Target, a three-helix bundle dimerization domain-containing protein from unclassified Rhodococcus: MSPEEEQRQIKLVVDRLSLRYPEKTYAQVSDAVARAYGGFAGGRIRDFIPLLVERHADQELARAVVPVRP
Starting design, a nanobody numbered sequentially from its first residue: DVQLVESGGGSVQAGGSLRLSCAASGKTLRRYVVGWFRQAPGKEREGVAAGLSSTGRTYYADSVKGRFTVSLDNAENTVYLQMNSLKPEDTALYYCAATGSDDSGYSGGNQFAYWGQGTQVTVSS

Co-folded model of the target and the binder:
């Protein structure tokens, strides 16, 4: 996947998550996606970056309880 | 812990079909990205197909679009890769992999924390 196509796919993630979380503003969704995307800047396995970003941003926006390990 | 076990590999003639299975034990795969990778001898490992079950999103490498389909069976905690119209170029060792907890997803070298042992797919002309 080219860097340009990767960024296009990330924009589509913002659009999808905006529909999924209508109570969030577009800016809130966009910011969550940008934070998740930035976390993969050093990633060596880039084959599925848009899916990985969507998972992380979705989790942030849902405010799901993350299991805490002792 | 999560253990991933692939099955369904084998030999097939070009144009044929195979369905790979990736059964997970331990934690459910519903909120994880589960992907299929493949590696042919002398080549770098490449991502083939992946899915995020919670959103229904999938991704396919260009070389397999329209031929391969990834799906998840939540009841069996199993991910499938349906491979149709197989070509000799699809010959490789196929691995399933799953992402770990959220904090491991930001590690540059460890985006997929769980890996199966691989299942061989051989496509003859």
């Amino acid at each position: 996947m080219s860097p340009e196509e990767e960024q296009r796919q990330i924009k589509l993630v913002v659009d999808r998550l905006s529909l999924r979380y209508p109570e969030k503003t577009y800016a809130q969704v966009s910011d969550a996606v940008a934070r998740a995307y930035g976390g993969f800047a050093g990633g060596r396995i880039r084959d599925f970056i848009p899916l990985l970003v969507e998972r992380h941003a979705d989790q942030e926006l849902a405010r799901a309880v993350v299991p805490v390990r002792p | 812990d999560v253990q991933l076990v692939e099955s369904g590999g084998g030999s097939v003639q070009a144009g044929g079909s195979l369905r790979l299975s990736c059964a997970a034990s331990g934690k459910t795969l519903r909120r994880y990205v589960v992907g299929w990778f493949r590696q042919a001898p002398g080549k770098e490992r490449e991502g083939v197909a992946a899915g995020l079950s919670s959103t229904g999103r999938t991704y396919y490498a260009d070389s397999v679009k329209g031929r391969f389909t990834v799906s998840l069976d939540n009841a069996e905690n199993t991910v499938y890769l349906q491979m149709n119209s197989l070509k000799p170029e699809d010959t490789a060792l196929y691995y399933c992999a799953a992402t770990g907890s959220d904090d491991s997803g930001y590690s540059g070298g460890n985006q997929f924390a769980y890996w199966g042992q691989g299942t061989q797919v051989t496509v003859s002309s």
Structures and outcomes alike are computed, not measured: each reported effect rests on how a structure prediction model scores the interface.

Quick pass on A50I, S54G and D102Y: together they seem to hurt predicted binding. In the template, A50 in CDR2 sits against the target's F48, S54 in CDR2 grazes R20 and D58, and D102 in CDR3 hydrogen-bonds to Q59. The variant yields no reliable pose, so its new contacts cannot be read. One possible reason is that isoleucine is too bulky for the place alanine holds beside F48. The template stays as it is.

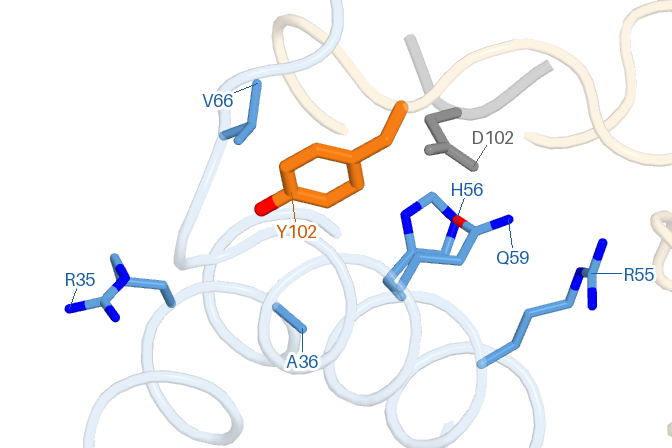
D102Y in close-up, with the old side chain in gray, the new one in orange and the target's residues, including R55, H56 and Q59, in blue. The close-ups each come from a single predicted structure, whose polar contacts are dashed; the description keeps to bonds found in a majority of the models.

Flagging R30S, G100P and Q111E — predicted binding is probably indistinguishable from the template's. R30 in CDR1 has no steady target contact, and neither does S30. In CDR3, P100 keeps the backbone hydrogen bond to the target's R55. Q111, also in CDR3, covers F40, I45 and L52 and bonds to the backbone of I45; E111 gives up I45 but forms a salt bridge with R55. That opposite-charge pairing may offset what is lost, including R31's backbone bond to R55. None of the three is carried forward.

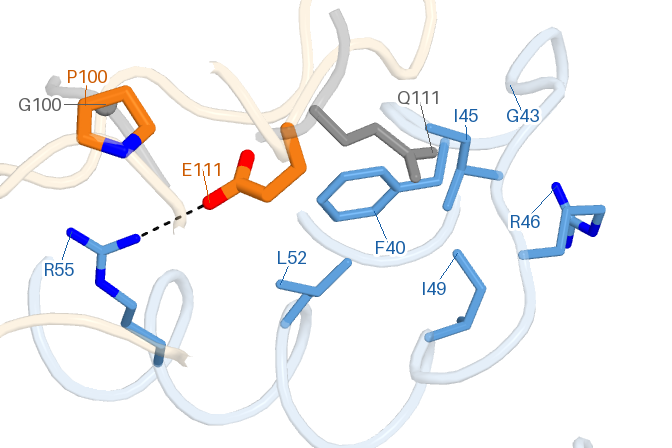
Q111E and G100P in close-up, with target residues including F40, I45, L52 and R55.

The binder is altered by Y32F, S54K and D102S. Its predicted grip on the target is kept about as it was. F32 in CDR1 brushes the target's R55 just as Y32 does. K54 in CDR2 gains a salt bridge with D58 but brings its positive charge near R20, while S102 in CDR3 loses the hydrogen bond to Q59 and only skims R55 and Q59. The gain and the losses plausibly cancel. The template is unchanged.

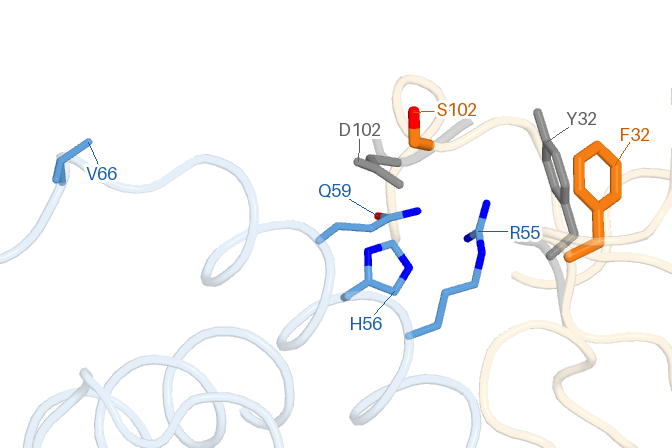
D102S and Y32F in close-up, with target residues R55, H56, Q59 and V66.

Swapped into the template, the G35L, G100L and Q111N change impairs predicted binding to the target. G35 in CDR1 lies close to the target's F48, G100 supplies a backbone hydrogen bond to R55, and Q111 spans F40, I45 and L52. The model does not settle on a dependable pose for the variant, so the contacts cannot say which swap matters. Asparagine is shorter than glutamine and may reach less of that patch. All three swaps are dropped.

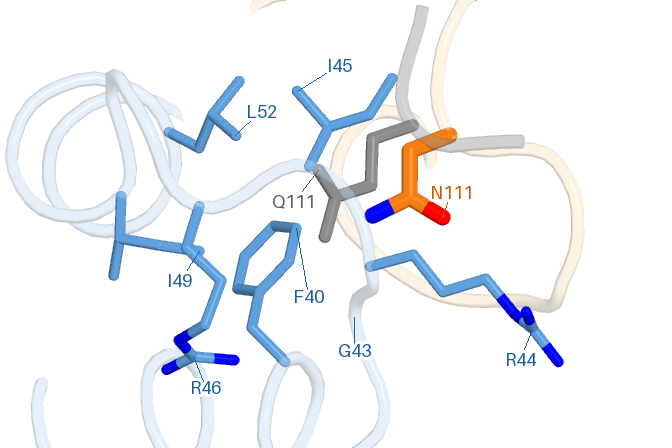
Q111N in close-up, the variant laid onto the earlier design's pose, with target residues including F40, I45 and L52.

For predicted binding to the target, Y59F with G108V is about neutral. Y59 in CDR2 lies against the target's M1, F48 and L51; F59 holds on to M1 and F48. G108 in CDR3 skims G42, G43 and R44, whereas V108 rests on G42. The tyrosine hydroxyl has no hydrogen bond to the target here, which may be why removing it costs little. Neither swap enters the template.

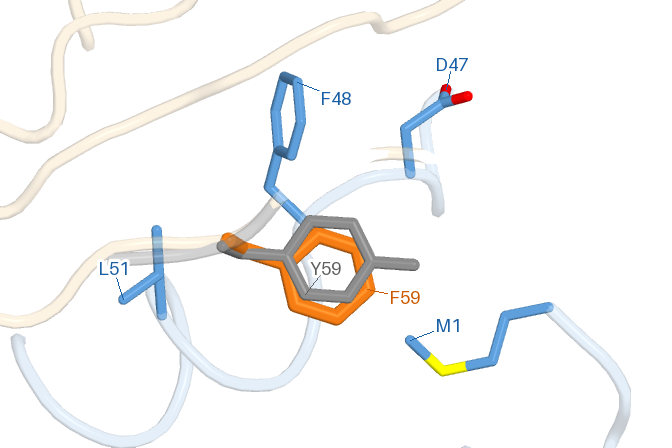
Y59F in close-up, with target residues M1, D47, F48 and L51.

When A50V and G108D are modeled, the complex with the target is predicted to be destabilized. A50 starts out against the target's F48, and G108 starts out skimming G42, G43 and R44. Once more the variant's placement is too uncertain to read. Valine, like isoleucine earlier at this position, is larger than alanine, so crowding near F48 is a plausible cause, though G108D could equally be responsible. The template stands.

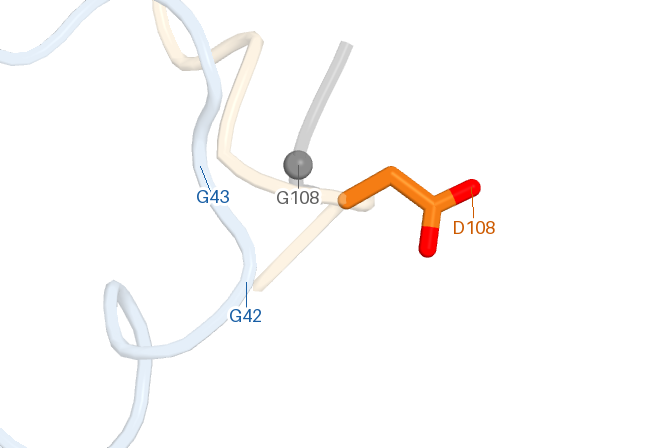
G108D in close-up, with target residues G42 and G43.

Quick pass on R57T and Y59F: the pair seems to help predicted binding. In CDR2, R57 sets its positive charge close to the target's R16. T57 instead hydrogen-bonds to R16 and E54 and also touches L51. F59 keeps M1, F48 and L51 and adds Q9, while the neighboring T55 gains contact with R20 and a hydrogen bond to E54. Relief of the like-charge clash at R16 likely contributes, although R57T is not tested alone. Both swaps join the template.

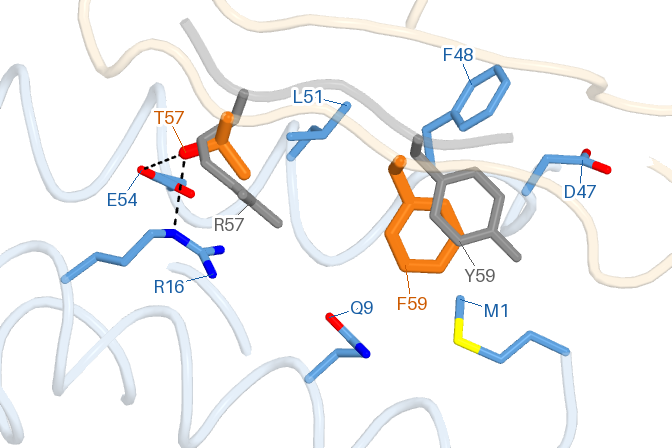
Y59F and R57T in close-up, with target residues including M1, Q9, R16, F48 and E54.

Flagging L52R, T57S and Y106H — predicted binding is probably looser than the template's. R52 in CDR2 gains a salt bridge with the target's D58 but leaves E54. S57 keeps its hydrogen bond to E54 and loses the one to R16. In CDR3, Y106 covers G39, F40 and H56, while H106 reaches only H56, and T55 lets go of both R20 and E54. The new salt bridge probably does not repay so much lost contact. The template is retained.

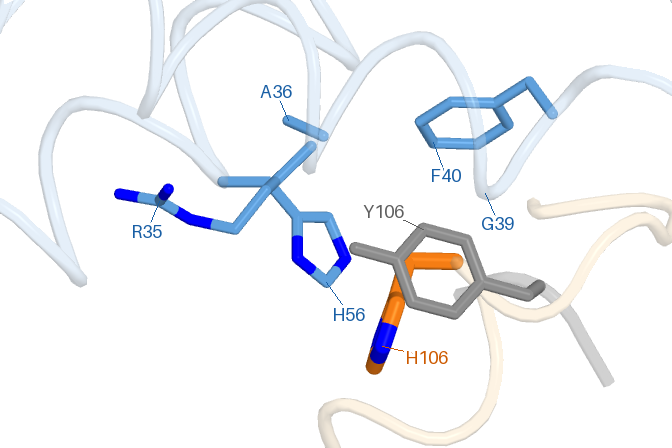
Y106H in close-up, with target residues R35, A36, G39, F40 and H56.

The binder is altered by R31N, Y32N and L52F. Its predicted grip on the target is thereby tightened. N31 in CDR1 keeps the backbone hydrogen bond to the target's R55, and N32 adds a hydrogen bond to the same residue. F52 in CDR2 covers E54 and R55, as L52 does, and extends to D58. T99 in CDR3, itself unedited, now hydrogen-bonds to R55. The broader phenylalanine side chain may help, but the three swaps are not separated. All three are carried forward.

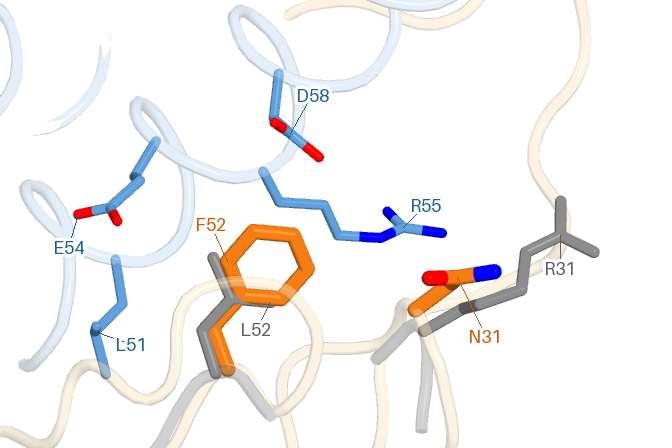
L52F and R31N in close-up, with target residues L51, E54, R55 and D58.

Swapped into the template, the V33L, G51V and T99Q change severely impairs predicted binding to the target. V33 in CDR1 nestles against the target's L51, L52 and R55, G51 in CDR2 grazes L51, and T99 bonds to R55. No trustworthy pose emerges for the variant. All three replacements are larger than the residues they displace, so crowding is a reasonable guess, but the contacts cannot confirm it. The template is untouched.

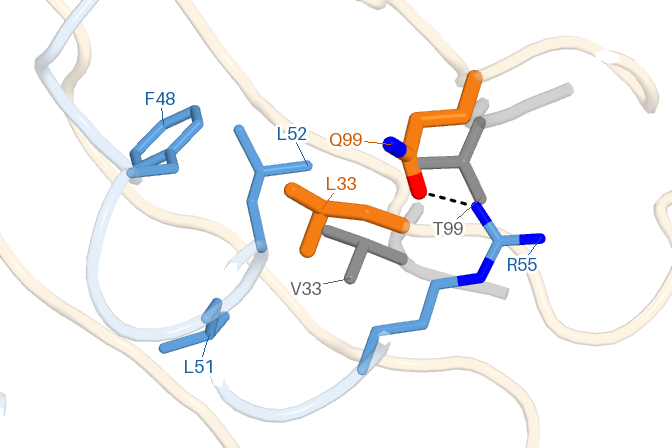
V33L and T99Q in close-up, with target residues F48, L51, L52 and R55.

For predicted binding to the target, F52M, T57K and T99V together are strongly detrimental. M52 keeps the target's R55 but loses E54 and D58. K57 gives up the hydrogen bonds to R16 and E54 and places a positive charge near R16, as R57 did in the starting design. V99 cannot make a side-chain hydrogen bond and only skims L52 and R55. N32 also loses its bond to R55. The renewed charge clash is one likely factor among several. None of these swaps is kept.

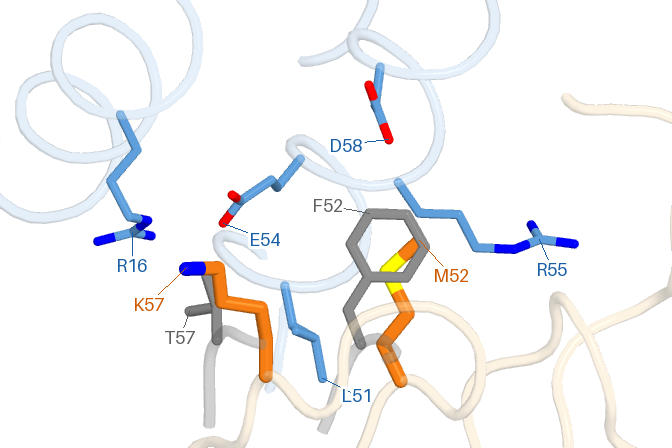
T57K and F52M in close-up, with target residues R16, L51, E54, R55 and D58.

When V33L and F59S are modeled, the complex with the target is predicted to be strongly destabilized. L33 stays on the target's L51 and L52 but leaves R55. F59 spreads over M1, Q9, F48, P50 and L51, and S59 touches only F48 and L51. Serine is small and polar, so it probably cannot cover this largely greasy patch, though V33L may share the blame. The template is kept.

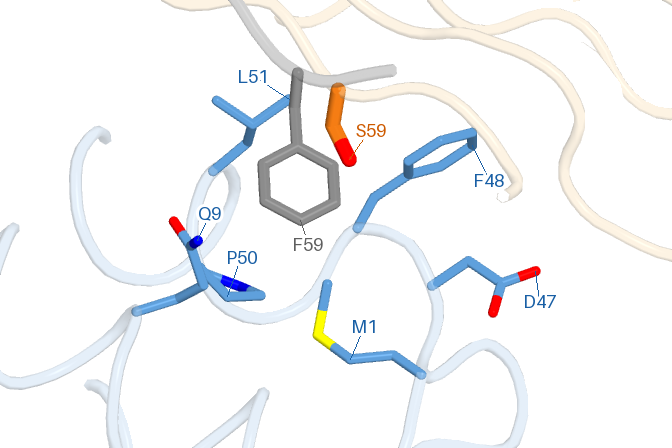
F59S in close-up, with target residues M1, Q9, D47, F48, P50 and L51.

Quick pass on N32Y, F59Y and S107D: the set seems to hurt predicted binding. Y32 only brushes the target's R55, where N32 hydrogen-bonds to it. Y59 keeps M1, Q9, F48 and L51 and loses only P50. S107 in CDR3 grazes G39 and H56, and D107 has no steady contact. The lost bond to R55 is the clearest change and may explain part of the drop. All three are left out.

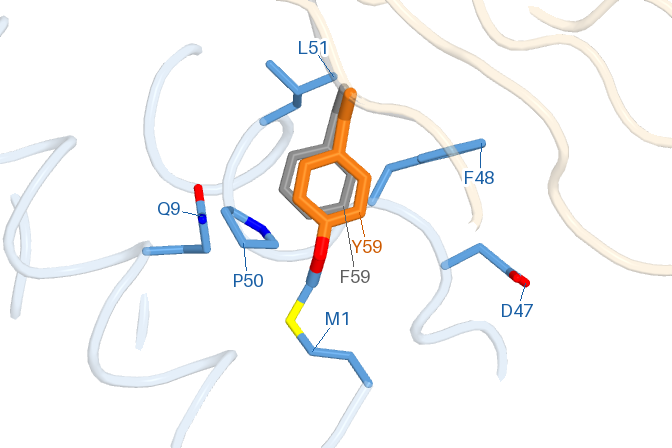
F59Y in close-up, with target residues M1, Q9, D47, F48, P50 and L51.

Flagging N31D, T57D and Q111R — predicted binding is probably much looser than the template's. D31 retains the backbone hydrogen bond to the target's R55. D57 forms a salt bridge with R20 but sits near the like-charged E54. Q111 covers F40 and L52, while R111 only grazes F40. Repulsion at E54 may outweigh the new salt bridge, with the weaker contact at position 111 a second candidate. The template does not change.

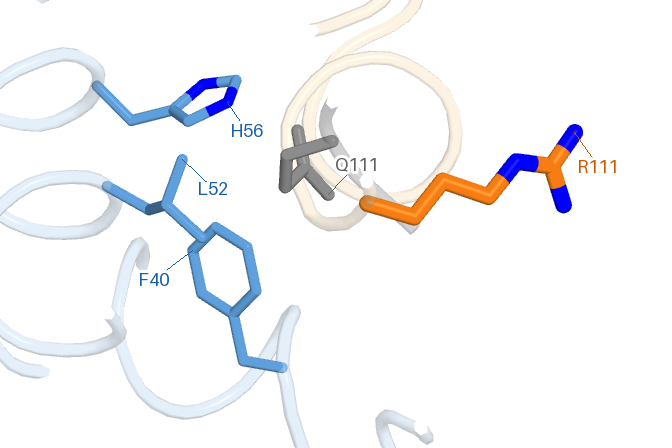
Q111R in close-up, with target residues F40, L52 and H56.

The binder is altered by F59I, Y106W and F112R. Its predicted grip on the target is thereby loosened. The whole pose shifts, so individual effects blur. I59 keeps the target's Q9, P50 and L51 but leaves M1 and F48. W106 covers G39, F40 and H56 yet loses a backbone hydrogen bond to H56. F112 in CDR3 rests on F48 and L52, and R112 has no steady contact. A charged arginine is probably a poor substitute beside those greasy residues. The template remains.

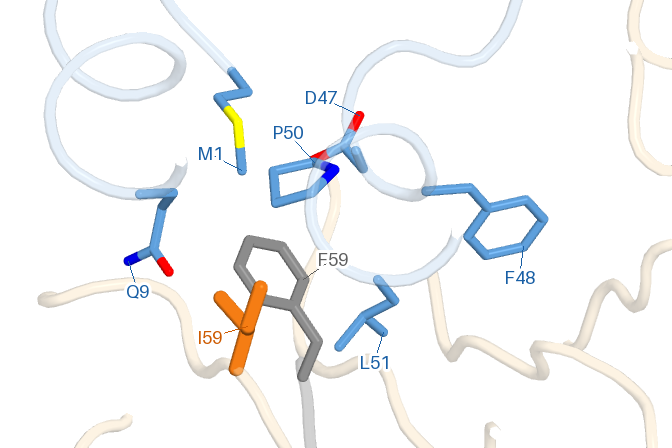
F59I in close-up, with target residues M1, Q9, D47, F48, P50 and L51.

Swapped into the template, the D102L, G108V and G109W change greatly boosts predicted binding to the target. D102 touches only the target's Q59, while L102 covers R55, H56 and Q59. V108 settles on I45, R46 and I49, and W109 lies against I45, though G109's backbone bond to G39 is gone. In the framework, E44 gains a salt bridge with R44 and F37 loses I45 and D47. The added greasy surface probably drives much of the gain, but no single swap can claim it. All three enter the template.

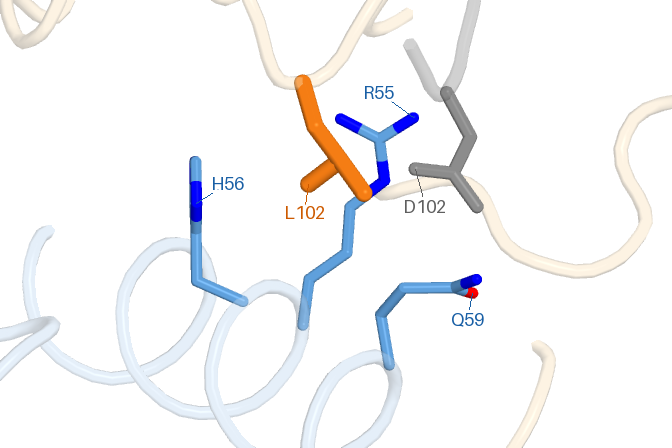
D102L in close-up, the old binder laid onto the new pose, with target residues R55, H56 and Q59.

For predicted binding to the target, G51D, T55V and S107D together are strongly detrimental. D51 grazes the target's L51 as G51 does, and D107 grazes F40 as S107 does. V55 still rests on R20 and E54 but loses T55's hydrogen bond to E54, as valine has no polar group to offer. That loss may contribute, yet the contacts do not fully explain so large a drop. The template holds.

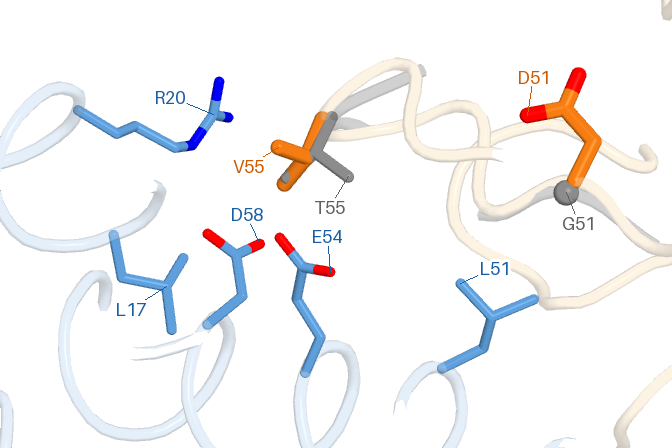
T55V and G51D in close-up, with target residues L17, R20, L51, E54 and D58.

When G51N and L102R are modeled, the complex with the target is predicted to be destabilized. N51 skims the target's L51, much as G51 does. L102 covers R55, H56 and Q59, whereas R102 has no steady contact at all. Arginine carries the same charge as R55, which may keep it from settling there. Neither swap is adopted.

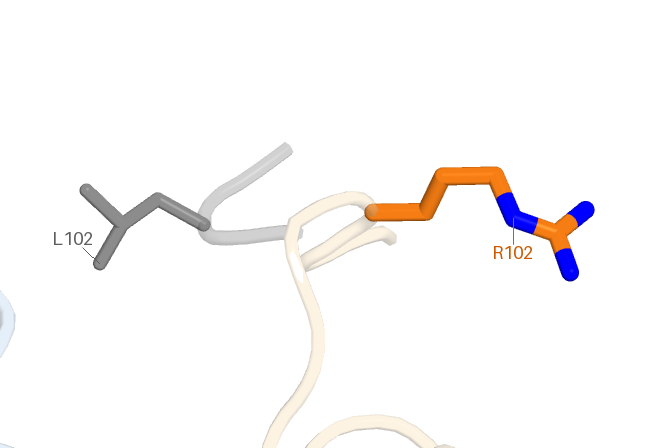
L102R in close-up, the old binder laid onto the new pose, with no target residue close enough to be drawn.

The overall best is therefore the template that gained D102L, G108V and G109W, which also carries R31N, Y32N, L52F, R57T and Y59F. It is predicted to bind far better than the starting design, with a confidently modeled interface: DVQLVESGGGSVQAGGSLRLSCAASGKTLRNNVVGWFRQAPGKEREGVAAGFSSTGTTFYADSVKGRFTVSLDNAENTVYLQMNSLKPEDTALYYCAATGSLDSGYSVWNQFAYWGQGTQVTVSS

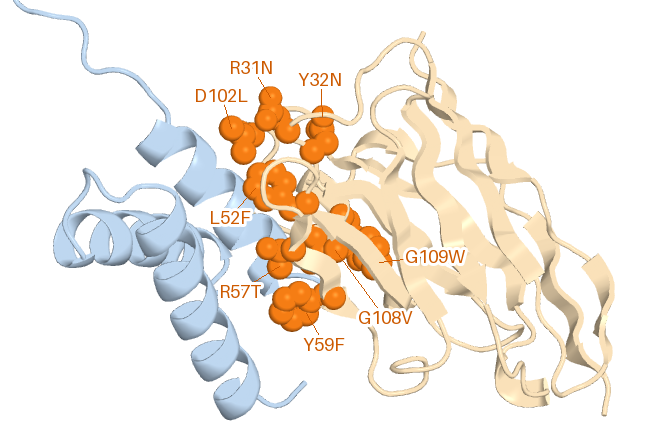
The whole final complex, with the target in pale blue, the binder in pale orange and the side chains that differ from the start as orange spheres.

The predictions favor a binder that covers the target's greasy surface around F48, L51 and L52 while satisfying the charged residues beside it. At binder position 59, a broad aromatic is favored: phenylalanine serves well, while serine and isoleucine appear only in weaker variants. Phenylalanine also suits position 52, and F112 looks worth keeping. Position 57 favors a small, neutral, polar side chain, ideally threonine, because it sits between the target's R16 and E54; lysine and aspartate both fare badly there in combination. Around the target's R55, N32 and T99 offer hydrogen bonds, and V33 fits where leucine twice accompanies large losses. In CDR3, leucine at 102, valine at 108 and tryptophan at 109 add greasy contact as a group, and Q111 is safer than asparagine or arginine.

What to avoid is extra bulk at A50, any of the tested replacements for G51, and positive charge near the target's R16 or R55. Most of these swaps are tested only in company, so each lesson is a lead rather than a settled rule.